Nanobody variants against a Flavobacteriaceae sensory transduction regulator

The target was a sensory transduction regulator from Flavobacteriaceae, possibly a single domain of it. The site lay mostly on beta strands, with contributions from helices, loops and the C-terminal tail.

Target sequence: MKKLFLTLLFFTGTLYSFSQNMDNSLLGEILEKNADTLGGATGNWKLLYKETPMLCVTDQTNNRMRIISPITESSNLDKDLLLDSMTANFHSALDVKYAISNGILWSVYIHPLKELTPEQIESAISQVYYAATTFGTTFTSTELIFGGGAAKEKSEPKIIEEKTRKF

Starting nanobody: QVQLQESGGGLVQPGGSLRLSCAASGFDEFYLSMSWVRQAPGEGREWVSSIFAVGGRTYYADSVKGRFTIARDNVKNTLYLLMDSLKSDDTAVYYCARIEVGDLLSDSWGQGTQVTVSS

Folding the sequences together gives this model.
């Protein structure tokens, strides 16, 4: 009885260990299934998701991945939009964040690669999309709005950037 | 490579209207924004208006706000600038510009279309 019970526990342990690690091959398949258009190279994909441009970048050596969407130039951010974005990073953006890099405001998802499930990747794509498209309004990463909403009646920022951006 | 071609410029009286078009061709739909930029004789370039791929957000310079409307037709792959209540100060060469997303952010420009507002 005790020896047979220990064997059964060992079997359940081995079944659990058969879970697949996420890698570039499987990730690429998930991106192709979910994207309207998929391009770029393995580990450095470009995609359109619901007409929204995104990049997906992996670093298998350091077990990292990113899904990012460019929203606007950082010069379009007044103080109130910046504070609303920072507030949303705590509350309504959930697993994504608003972040600035190279003068661009991004919707950003960052996670270890190997531990991701297909469902988490699909959720991440959706969250990056909604955070990007609701910037300036609700600042939410889902279709569902929790609480009172952070992005009330904010209009789009005024363009002061014409004075700072040289063409 | 994305290619941009402006059209719709011309001579118009003060208070008149024009619609500028910018036909975009190429396979790369991965862009941050498309913009109208103008240059009057002897002056630097002046940003006029932008539309962003994400959310279709539009922005206008104060000098054109309420008079100009930027719009994008995704089916025709065409950017528009509807200019109403034109003033002599609007006289310029109008350029279409596109900021692309990828390994490096880069811009593409059209060759421009002349708009002249005079009596």
């Amino acid at each position: 009885m005790k020896k047979l019970f220990l064997t059964l526990l060992f079997f359940t342990g081995t079944l659990y260990s058969f879970s697949q690690n996420m890698d570039n091959s499987l990730l690429g398949e998930i991106l192709e299934k979910n994207a309207d258009t998929l391009g770029g190279a393995t580990g450095n994909w470009k995609l359109l998701y619901k007409e929204t441009p995104m990049l997906c970048v992996t670093d298998q050596t350091n077990n990292r991945m990113r899904i990012i969407s460019p929203i606007t130039e950082s010069s379009n951010l007044d103080k109130d939009l910046l504070l609303d974005s920072m507030t949303a990073n705590f509350h309504s953006a959930l697993d994504v964040k608003y972040a600035i890099s190279n003068g661009i405001l991004w919707s950003v998802y960052i996670h270890p690669l190997k531990e991701l499930t297909p469902e988490q990747i699909e959720s991440a794509i959706s969250q990056v999309y909604y955070a990007a498209t609701t910037f300036g309004t609700t600042f939410t990463s889902t279709e569902l709005i929790f609480g009172g909403g952070a992005a009330k009646e904010k209009s789009e920022p005024k363009i002061i950037e014409e004075k700072t951006r040289k063409f | 490579q994305v290619q941009l071609q402006e059209s719709g410029g011309g001579l118009v009286q003060p208070g008149g209207s024009l619609r500028l078009s910018c036909a975009a061709s190429g396979f790369d739909e991965f862009y941050l924004s498309m913009s109208w930029v103008r240059q009057a004789p002897g002056e630097g370039r002046e940003w006029v208006s932008s539309i962003f791929a994400v959310g279709g957000r539009t922005y206008y310079a104060d000098s054109v706000k309420g008079r100009f409307t930027i719009a994008r037709d995704n089916v025709k792959n065409t950017l528009y600038l509807l200019m109403d209540s034109l003033k002599s100060d609007d006289t310029a060469v109008y350029y279409c510009a596109r900021i692309e997303v990828g390994d490096l952010l880069s811009d593409s420009w059209g060759q421009g279309t002349q708009v002249t507002v005079s009596s």

Structures and outcomes alike were computed, not measured, so real binding may differ. Residues are numbered sequentially along each chain, not by an antibody scheme. Each trial was made on the best design so far, the baseline.

Trial 1 changed Phe52 to Ser in the binder's CDR2, where the ring had rested on target Thr72 and Glu73. Against the baseline, the variant lost heavily on predicted affinity. It could not be placed reliably on the target, probably because serine was too small to replace the ring's packing.

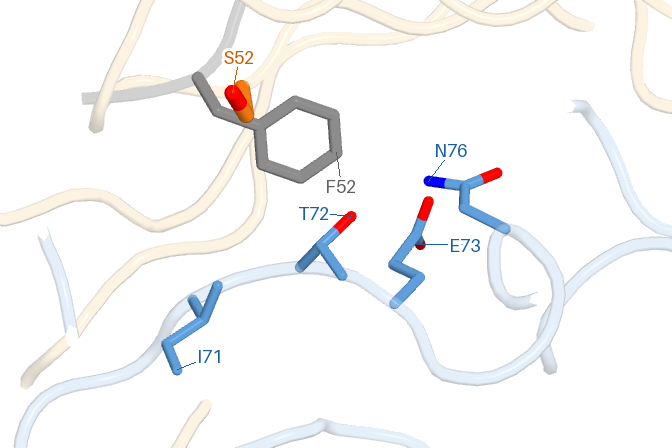
Phe52 to Ser, with the old side chain gray, the new one orange, and target Ile71, Thr72, Glu73 and Asn76 blue. The close-ups each come from a single predicted structure, whose polar contacts are dashed; the description keeps to bonds found in a majority of the models.

Trial 2 changed Val54 to Leu in CDR2. The valine had sat against target Ile71, Ala132 and Thr133. In the model, the mutant looked like a long step backward. No dependable pose emerged, which suggested little room there for a longer side chain.

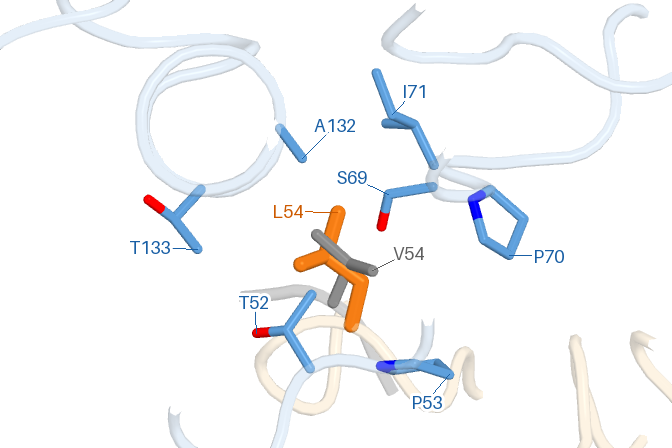
Val54 to Leu, with target Ile71, Ala132 and Thr133.

Trial 3 changed Glu29 to Lys in CDR1, where the glutamate had leaned on target Leu48. With this mutation, binding was expected to be better, and Lys29 entered the baseline. The lysine kept the Leu48 contact and formed a salt bridge with target Glu51, while the pose shifted and binder Phe30 reached target Leu55. Replacing a negative charge with a positive one near an acidic residue was the likely benefit.

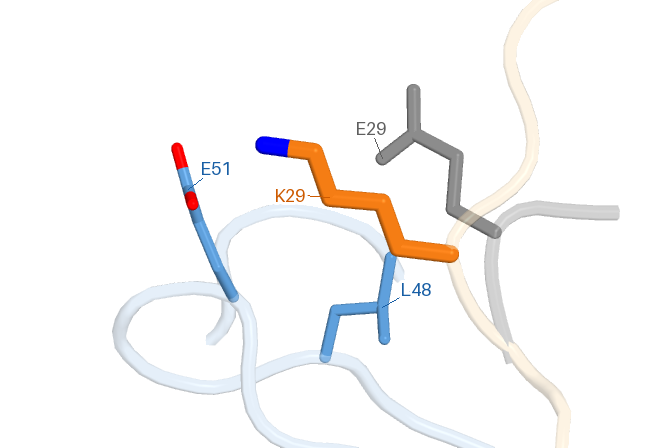
Glu29 to Lys, with target Leu48 and Glu51.

Trial 4 combined Phe30 to Tyr in CDR1 with Ile99 to Arg in CDR3. The phenylalanine had covered target Lys46, Leu47, Leu48, Pro53, Met54 and Leu55, whereas the isoleucine had no stable partner. The binder was now predicted to bind more readily, and both mutations were carried forward. Tyr30 hydrogen-bonded to target Thr37 but left Pro53, Met54 and Leu55. Arg99 formed a salt bridge with target Glu73, and binder Leu105 met target Ile104. This trial alone could not divide the credit.

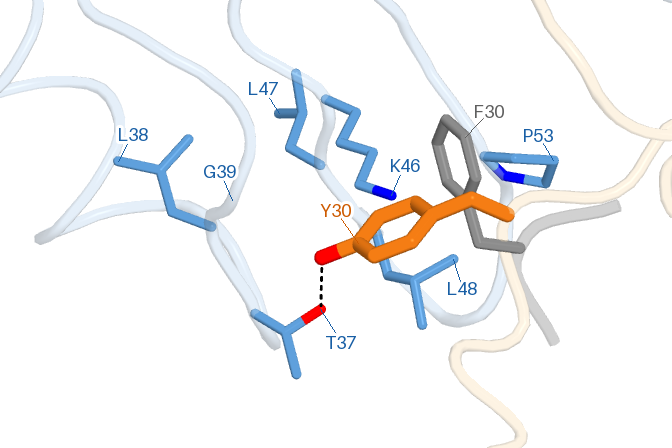
Phe30 to Tyr, with target Thr37, Lys46, Leu47 and Leu48.

Trial 5 paired Tyr59 to Leu in CDR2 with Leu105 to Met in CDR3. The tyrosine had hydrogen-bonded to target Thr72 and touched Asn76 and Ile159, and the leucine had lain against target Ile104. The variant roughly tied with the baseline on computed affinity and was not kept. Both new side chains preserved the packing, but the hydrogen bond went, as did binder Phe52's contact with target Glu73. That bond seemed dispensable, unless the two mutations offset each other.

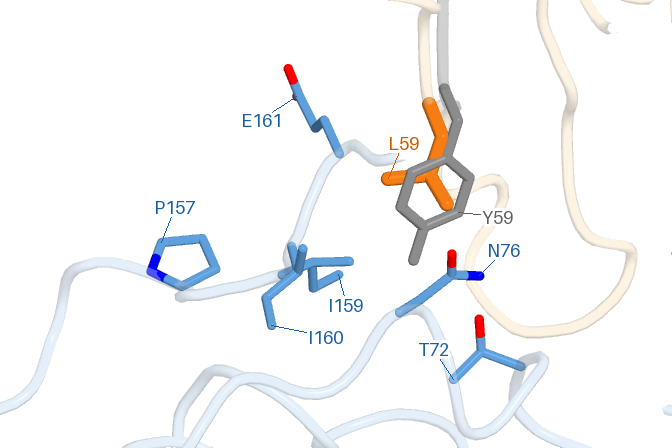
Tyr59 to Leu, with target Thr72, Asn76 and Ile159.

Trial 6 changed Tyr31 to Arg in CDR1 and Leu105 to Ile in CDR3. The tyrosine had only grazed target Pro53, while the leucine had contacted target Ile104. As modelled, the mutant looked like a major setback. There was no trustworthy pose, so contacts could not explain the loss, and either mutation might have caused it.

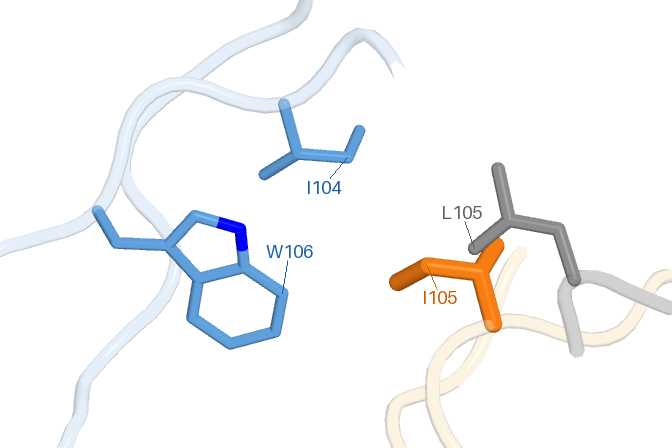
Leu105 to Ile, with target Ile104 and Trp106.

Trial 7 changed binder Val54 to Thr, at a position then surrounded by target Pro53, Ile71 and Ala132. Binding was expected to be comparable, and the baseline stood. The threonine touched target Thr52, Ala132 and Thr133 and hydrogen-bonded to the backbone of Pro70. Threonine has nearly valine's shape, so fit apparently mattered more here than strict hydrophobicity.

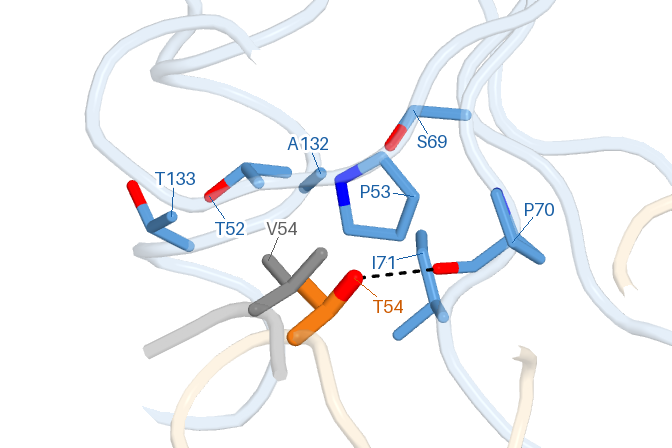
Val54 to Thr, with target Thr52, Pro70, Ala132 and Thr133.

Trial 8 changed binder Tyr30 to Phe, removing the hydroxyl that had bonded to target Thr37 from a ring lying on Lys46, Leu47 and Leu48. The nanobody was now predicted to bind more readily, and this became the baseline. The ring traded Thr37 and Leu48 for target Pro53, Met54 and Leu55, a nonpolar patch that probably repaid burial better than the hydrogen bond had. Elsewhere, binder Val54 gained target Thr52 and binder Leu104 gained target Glu73 and Gly103, while binder Leu32 and Leu105 left target Ile104. The reversion also isolated Arg99 as the source of the gain in trial 4.

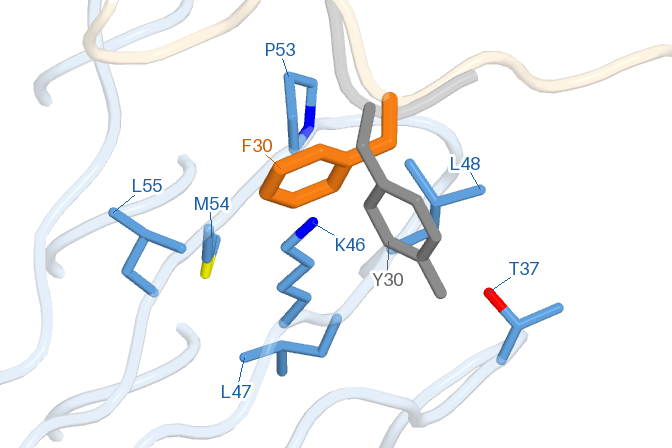
Tyr30 to Phe, with target Thr37, Lys46, Pro53, Met54 and Leu55.

Trial 9 changed Asp107 to Leu in CDR3, where the aspartate had just brushed target Phe167. Against the baseline, the variant lost on predicted affinity. The leucine did settle on Phe167, while binder Val101 exchanged target Trp106 for Leu55. A disturbed CDR3 may have cost more than the added packing returned.

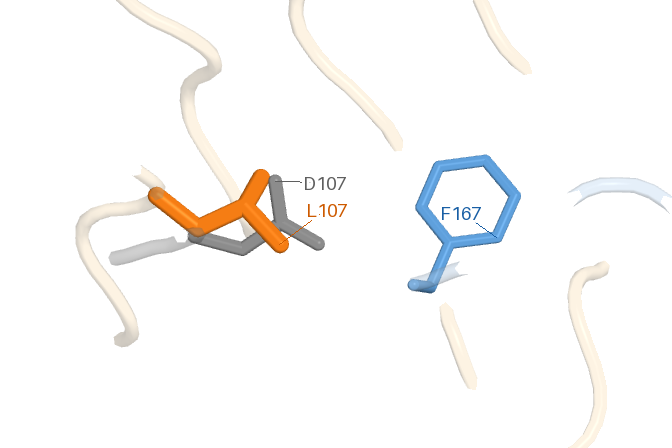
Asp107 to Leu, with target Phe167.

Trial 10 revisited Val54 to Leu on the newer baseline, where the binder's valine nestled among target Thr52, Pro53, Pro70, Ile71 and Ala132. In the prediction, the mutant looked like a large step backward. The leucine touched Ile71, Ala132 and Thr133 but not the others. Binder Lys29 also lost target Leu48, and binder Leu104 lost target Glu73 and Gly103, as though the extra bulk kept the other loops from seating.

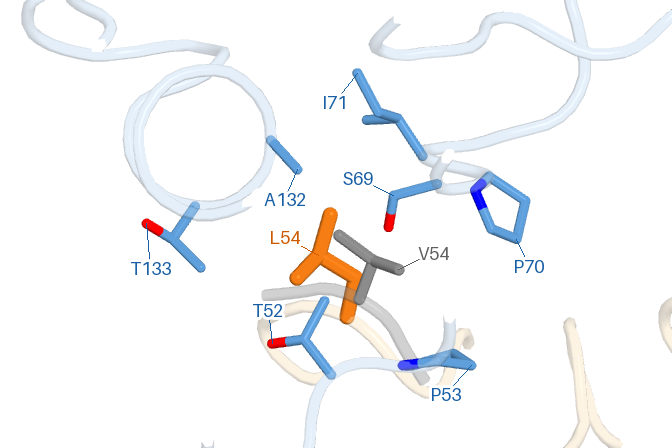
Val54 to Leu, with target Thr52, Pro53, Pro70, Ile71 and Ala132.

Trial 11 combined Tyr59 to Pro with Asp107 to Phe in the binder. The tyrosine had bonded to target Thr72 and rested on Asn76, and the aspartate had skimmed target Phe167. With both made, binding was expected to be far poorer. Neither new residue held a lasting contact, and the pose moved. Proline may have distorted the CDR2 backbone, but its effect could not be separated from the phenylalanine's.

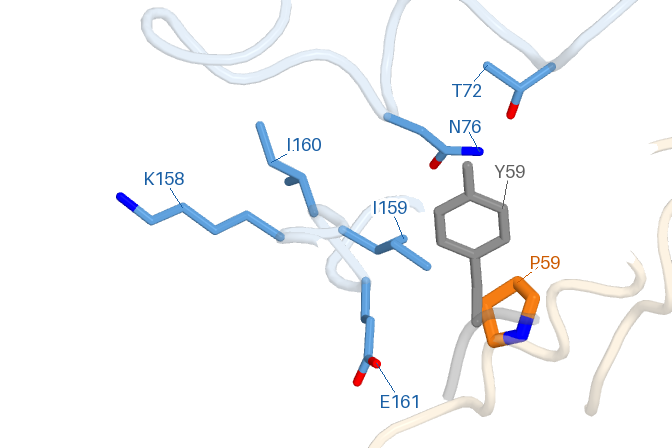
Tyr59 to Pro, with target Thr72, Asn76 and Ile159.

Trial 12 changed Ala53 to Tyr in CDR2, where the methyl group had met target Pro53. The binder was now predicted to bind much less readily. The tyrosine lay against target Glu51 and Pro53 and hydrogen-bonded to the Glu51 backbone, but the pose shifted and neighbouring binder Val54 lost target Thr52, Pro70 and Ile71. The large ring probably levered the valine out of its niche.

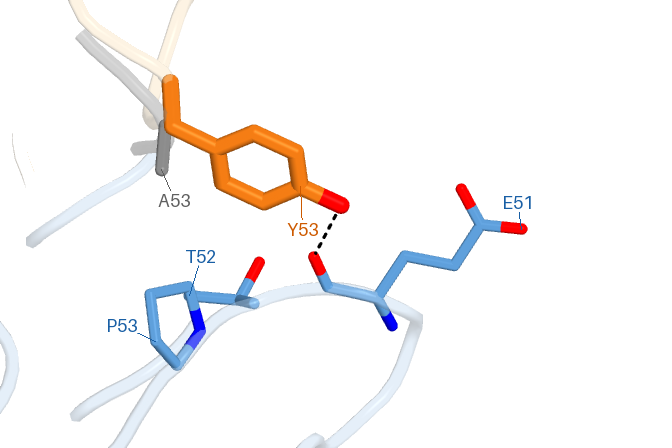
Ala53 to Tyr, with target Glu51, Thr52 and Pro53.

Trial 13 paired Ser50 to Gln in CDR2 with Arg99 to Gln in CDR3. The serine had scarcely reached target Arg165, and the arginine had bridged to target Glu73 while close to the like charge of Arg165. The variant lost to the baseline on computed affinity. Gln50 hydrogen-bonded to Glu73, but Gln99 hardly touched it, and binder Leu104 came off target Glu73 and Gly103. A neutral hydrogen bond may have been a poor substitute for the salt bridge, though neither mutation was tested alone.

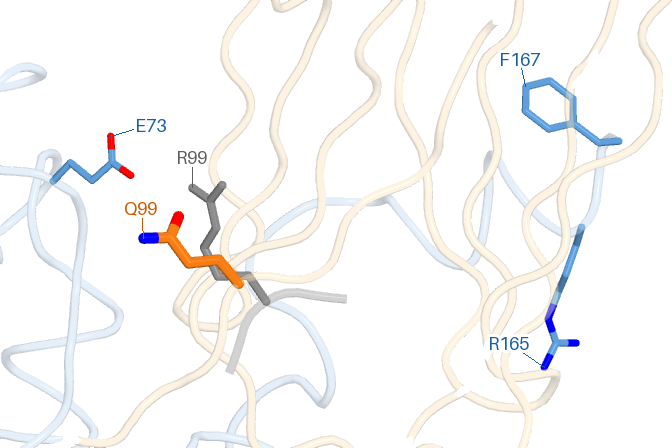
Arg99 to Gln, with target Glu73, Arg165 and Phe167.

Trial 14 changed Phe30 to Leu and Leu104 to Met in the binder. The ring had spanned target Lys46, Leu47, Pro53, Met54 and Leu55, and the CDR3 leucine had touched target Glu73, Gly103 and Ile104. As modelled, the mutant looked like a step backward. Leu30 contacted target Pro53, Leu55 and Pro70, Met104 found no steady partner, and binder Lys29 lost its salt bridge, although binder Ser50 gained a hydrogen bond to target Arg165. Poorer packing at either mutated position could have been responsible.

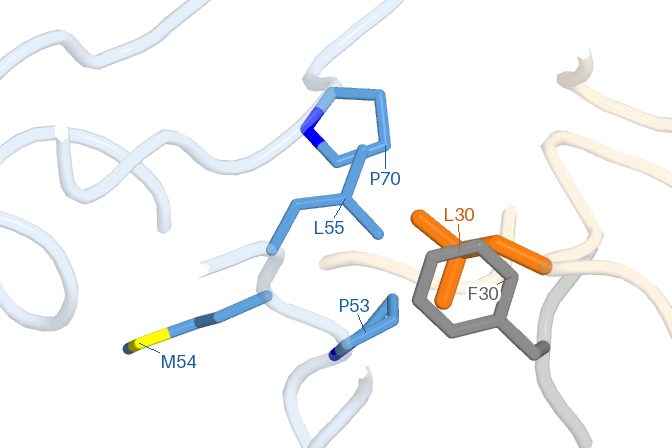
Phe30 to Leu, with the old binder laid onto the new pose, beside target Pro53, Met54, Leu55 and Pro70.

Trial 15 changed binder Arg99 to Glu, reversing the charge that had paired with target Glu73 near Arg165. With this mutation, binding was expected to be much poorer. No reliable pose was found. Repulsion from Glu73 presumably outweighed any attraction to Arg165.

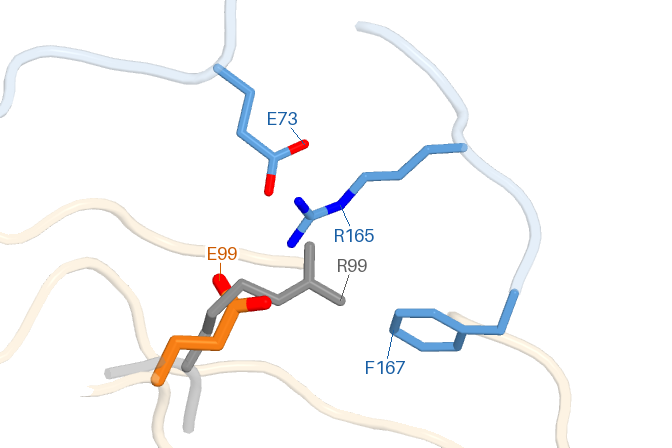
Arg99 to Glu, with target Glu73, Arg165 and Phe167.

Trial 16 changed binder Phe52 to Val, replacing the ring on target Thr72 and Glu73 with a branched aliphatic group. The nanobody was now predicted to bind far less readily. The valine reached only Thr72. In a shifted pose, binder Leu32 moved onto target Ile71, Thr72 and Ile104, while binder Ala53 and Val54 left target Pro53. Together with the serine result, this suggested that the position needed the ring's size as well as its nonpolar character.

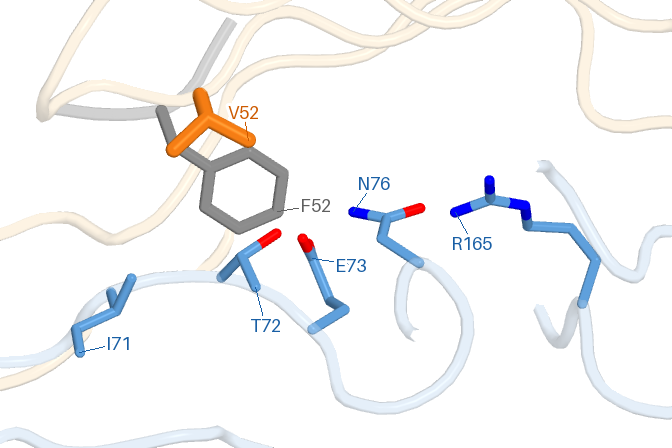
Phe52 to Val, with target Ile71, Thr72 and Glu73.

Trial 17 changed binder Arg99 to Tyr, putting a neutral aromatic in place of target Glu73's salt-bridge partner. Against the baseline, the variant lost by a wide margin on predicted affinity. The tyrosine made no persistent contact, the pose changed, and the binder's framework residues Val37 and Trp47 parted from target Phe167. Bulk apparently could not stand in for the positive charge.

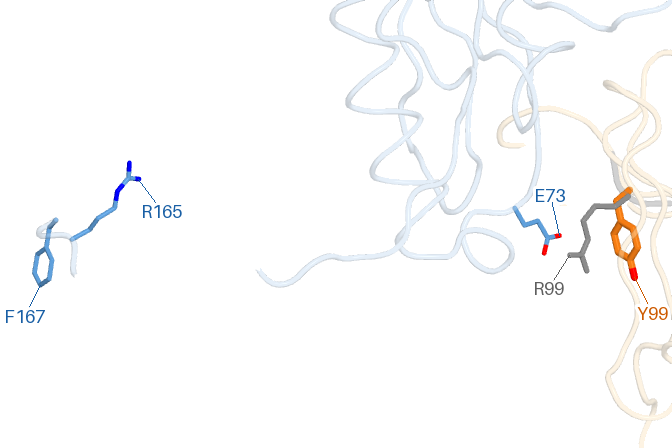
Arg99 to Tyr, with target Glu73, Arg165 and Phe167.

The best design overall came from trial 8 and differed from the start by Glu29 to Lys and Ile99 to Arg. It was predicted to bind far better than the starting nanobody, with a confidently modelled interface.

Final nanobody: QVQLQESGGGLVQPGGSLRLSCAASGFDKFYLSMSWVRQAPGEGREWVSSIFAVGGRTYYADSVKGRFTIARDNVKNTLYLLMDSLKSDDTAVYYCARREVGDLLSDSWGQGTQVTVSS

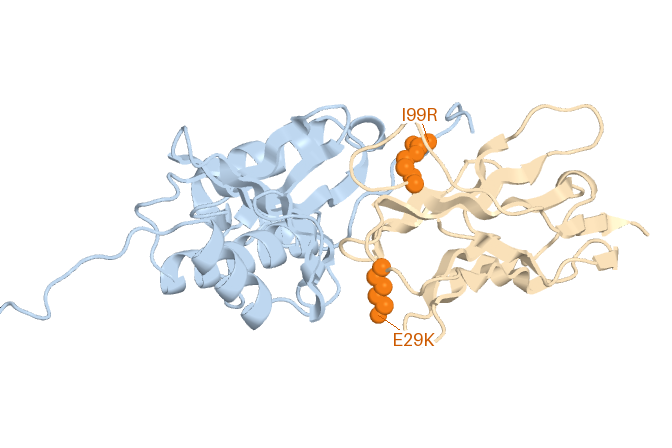
The whole final complex, with the target pale blue, the binder pale orange, and binder Lys29 and Arg99 as orange spheres.

The predictions favored a binder that met the target's acidic residues with positive charges: lysine at position 29 for target Glu51, and arginine at 99 for target Glu73. They also favored phenylalanine at binder positions 30 and 52, the first over the target strands around Leu47 and Leu55, the second on target Thr72 and Glu73. The next two CDR2 positions did best when small, with alanine at 53 and valine or the similarly shaped threonine at 54. Binder Arg57, Tyr59, Val101 and Leu104 added contacts, and framework Val37, Trp47 and Trp109 held target Phe167, though none of these binder residues was varied alone.

The changes to avoid in the binder, by these predictions, were shrinking position 52, enlarging 53 or 54, adding a hydroxyl to the ring at 30, removing or reversing the charge at 99, and putting leucine at 107. An extra hydrogen bond or nonpolar contact was generally not favored when it displaced packing already in place.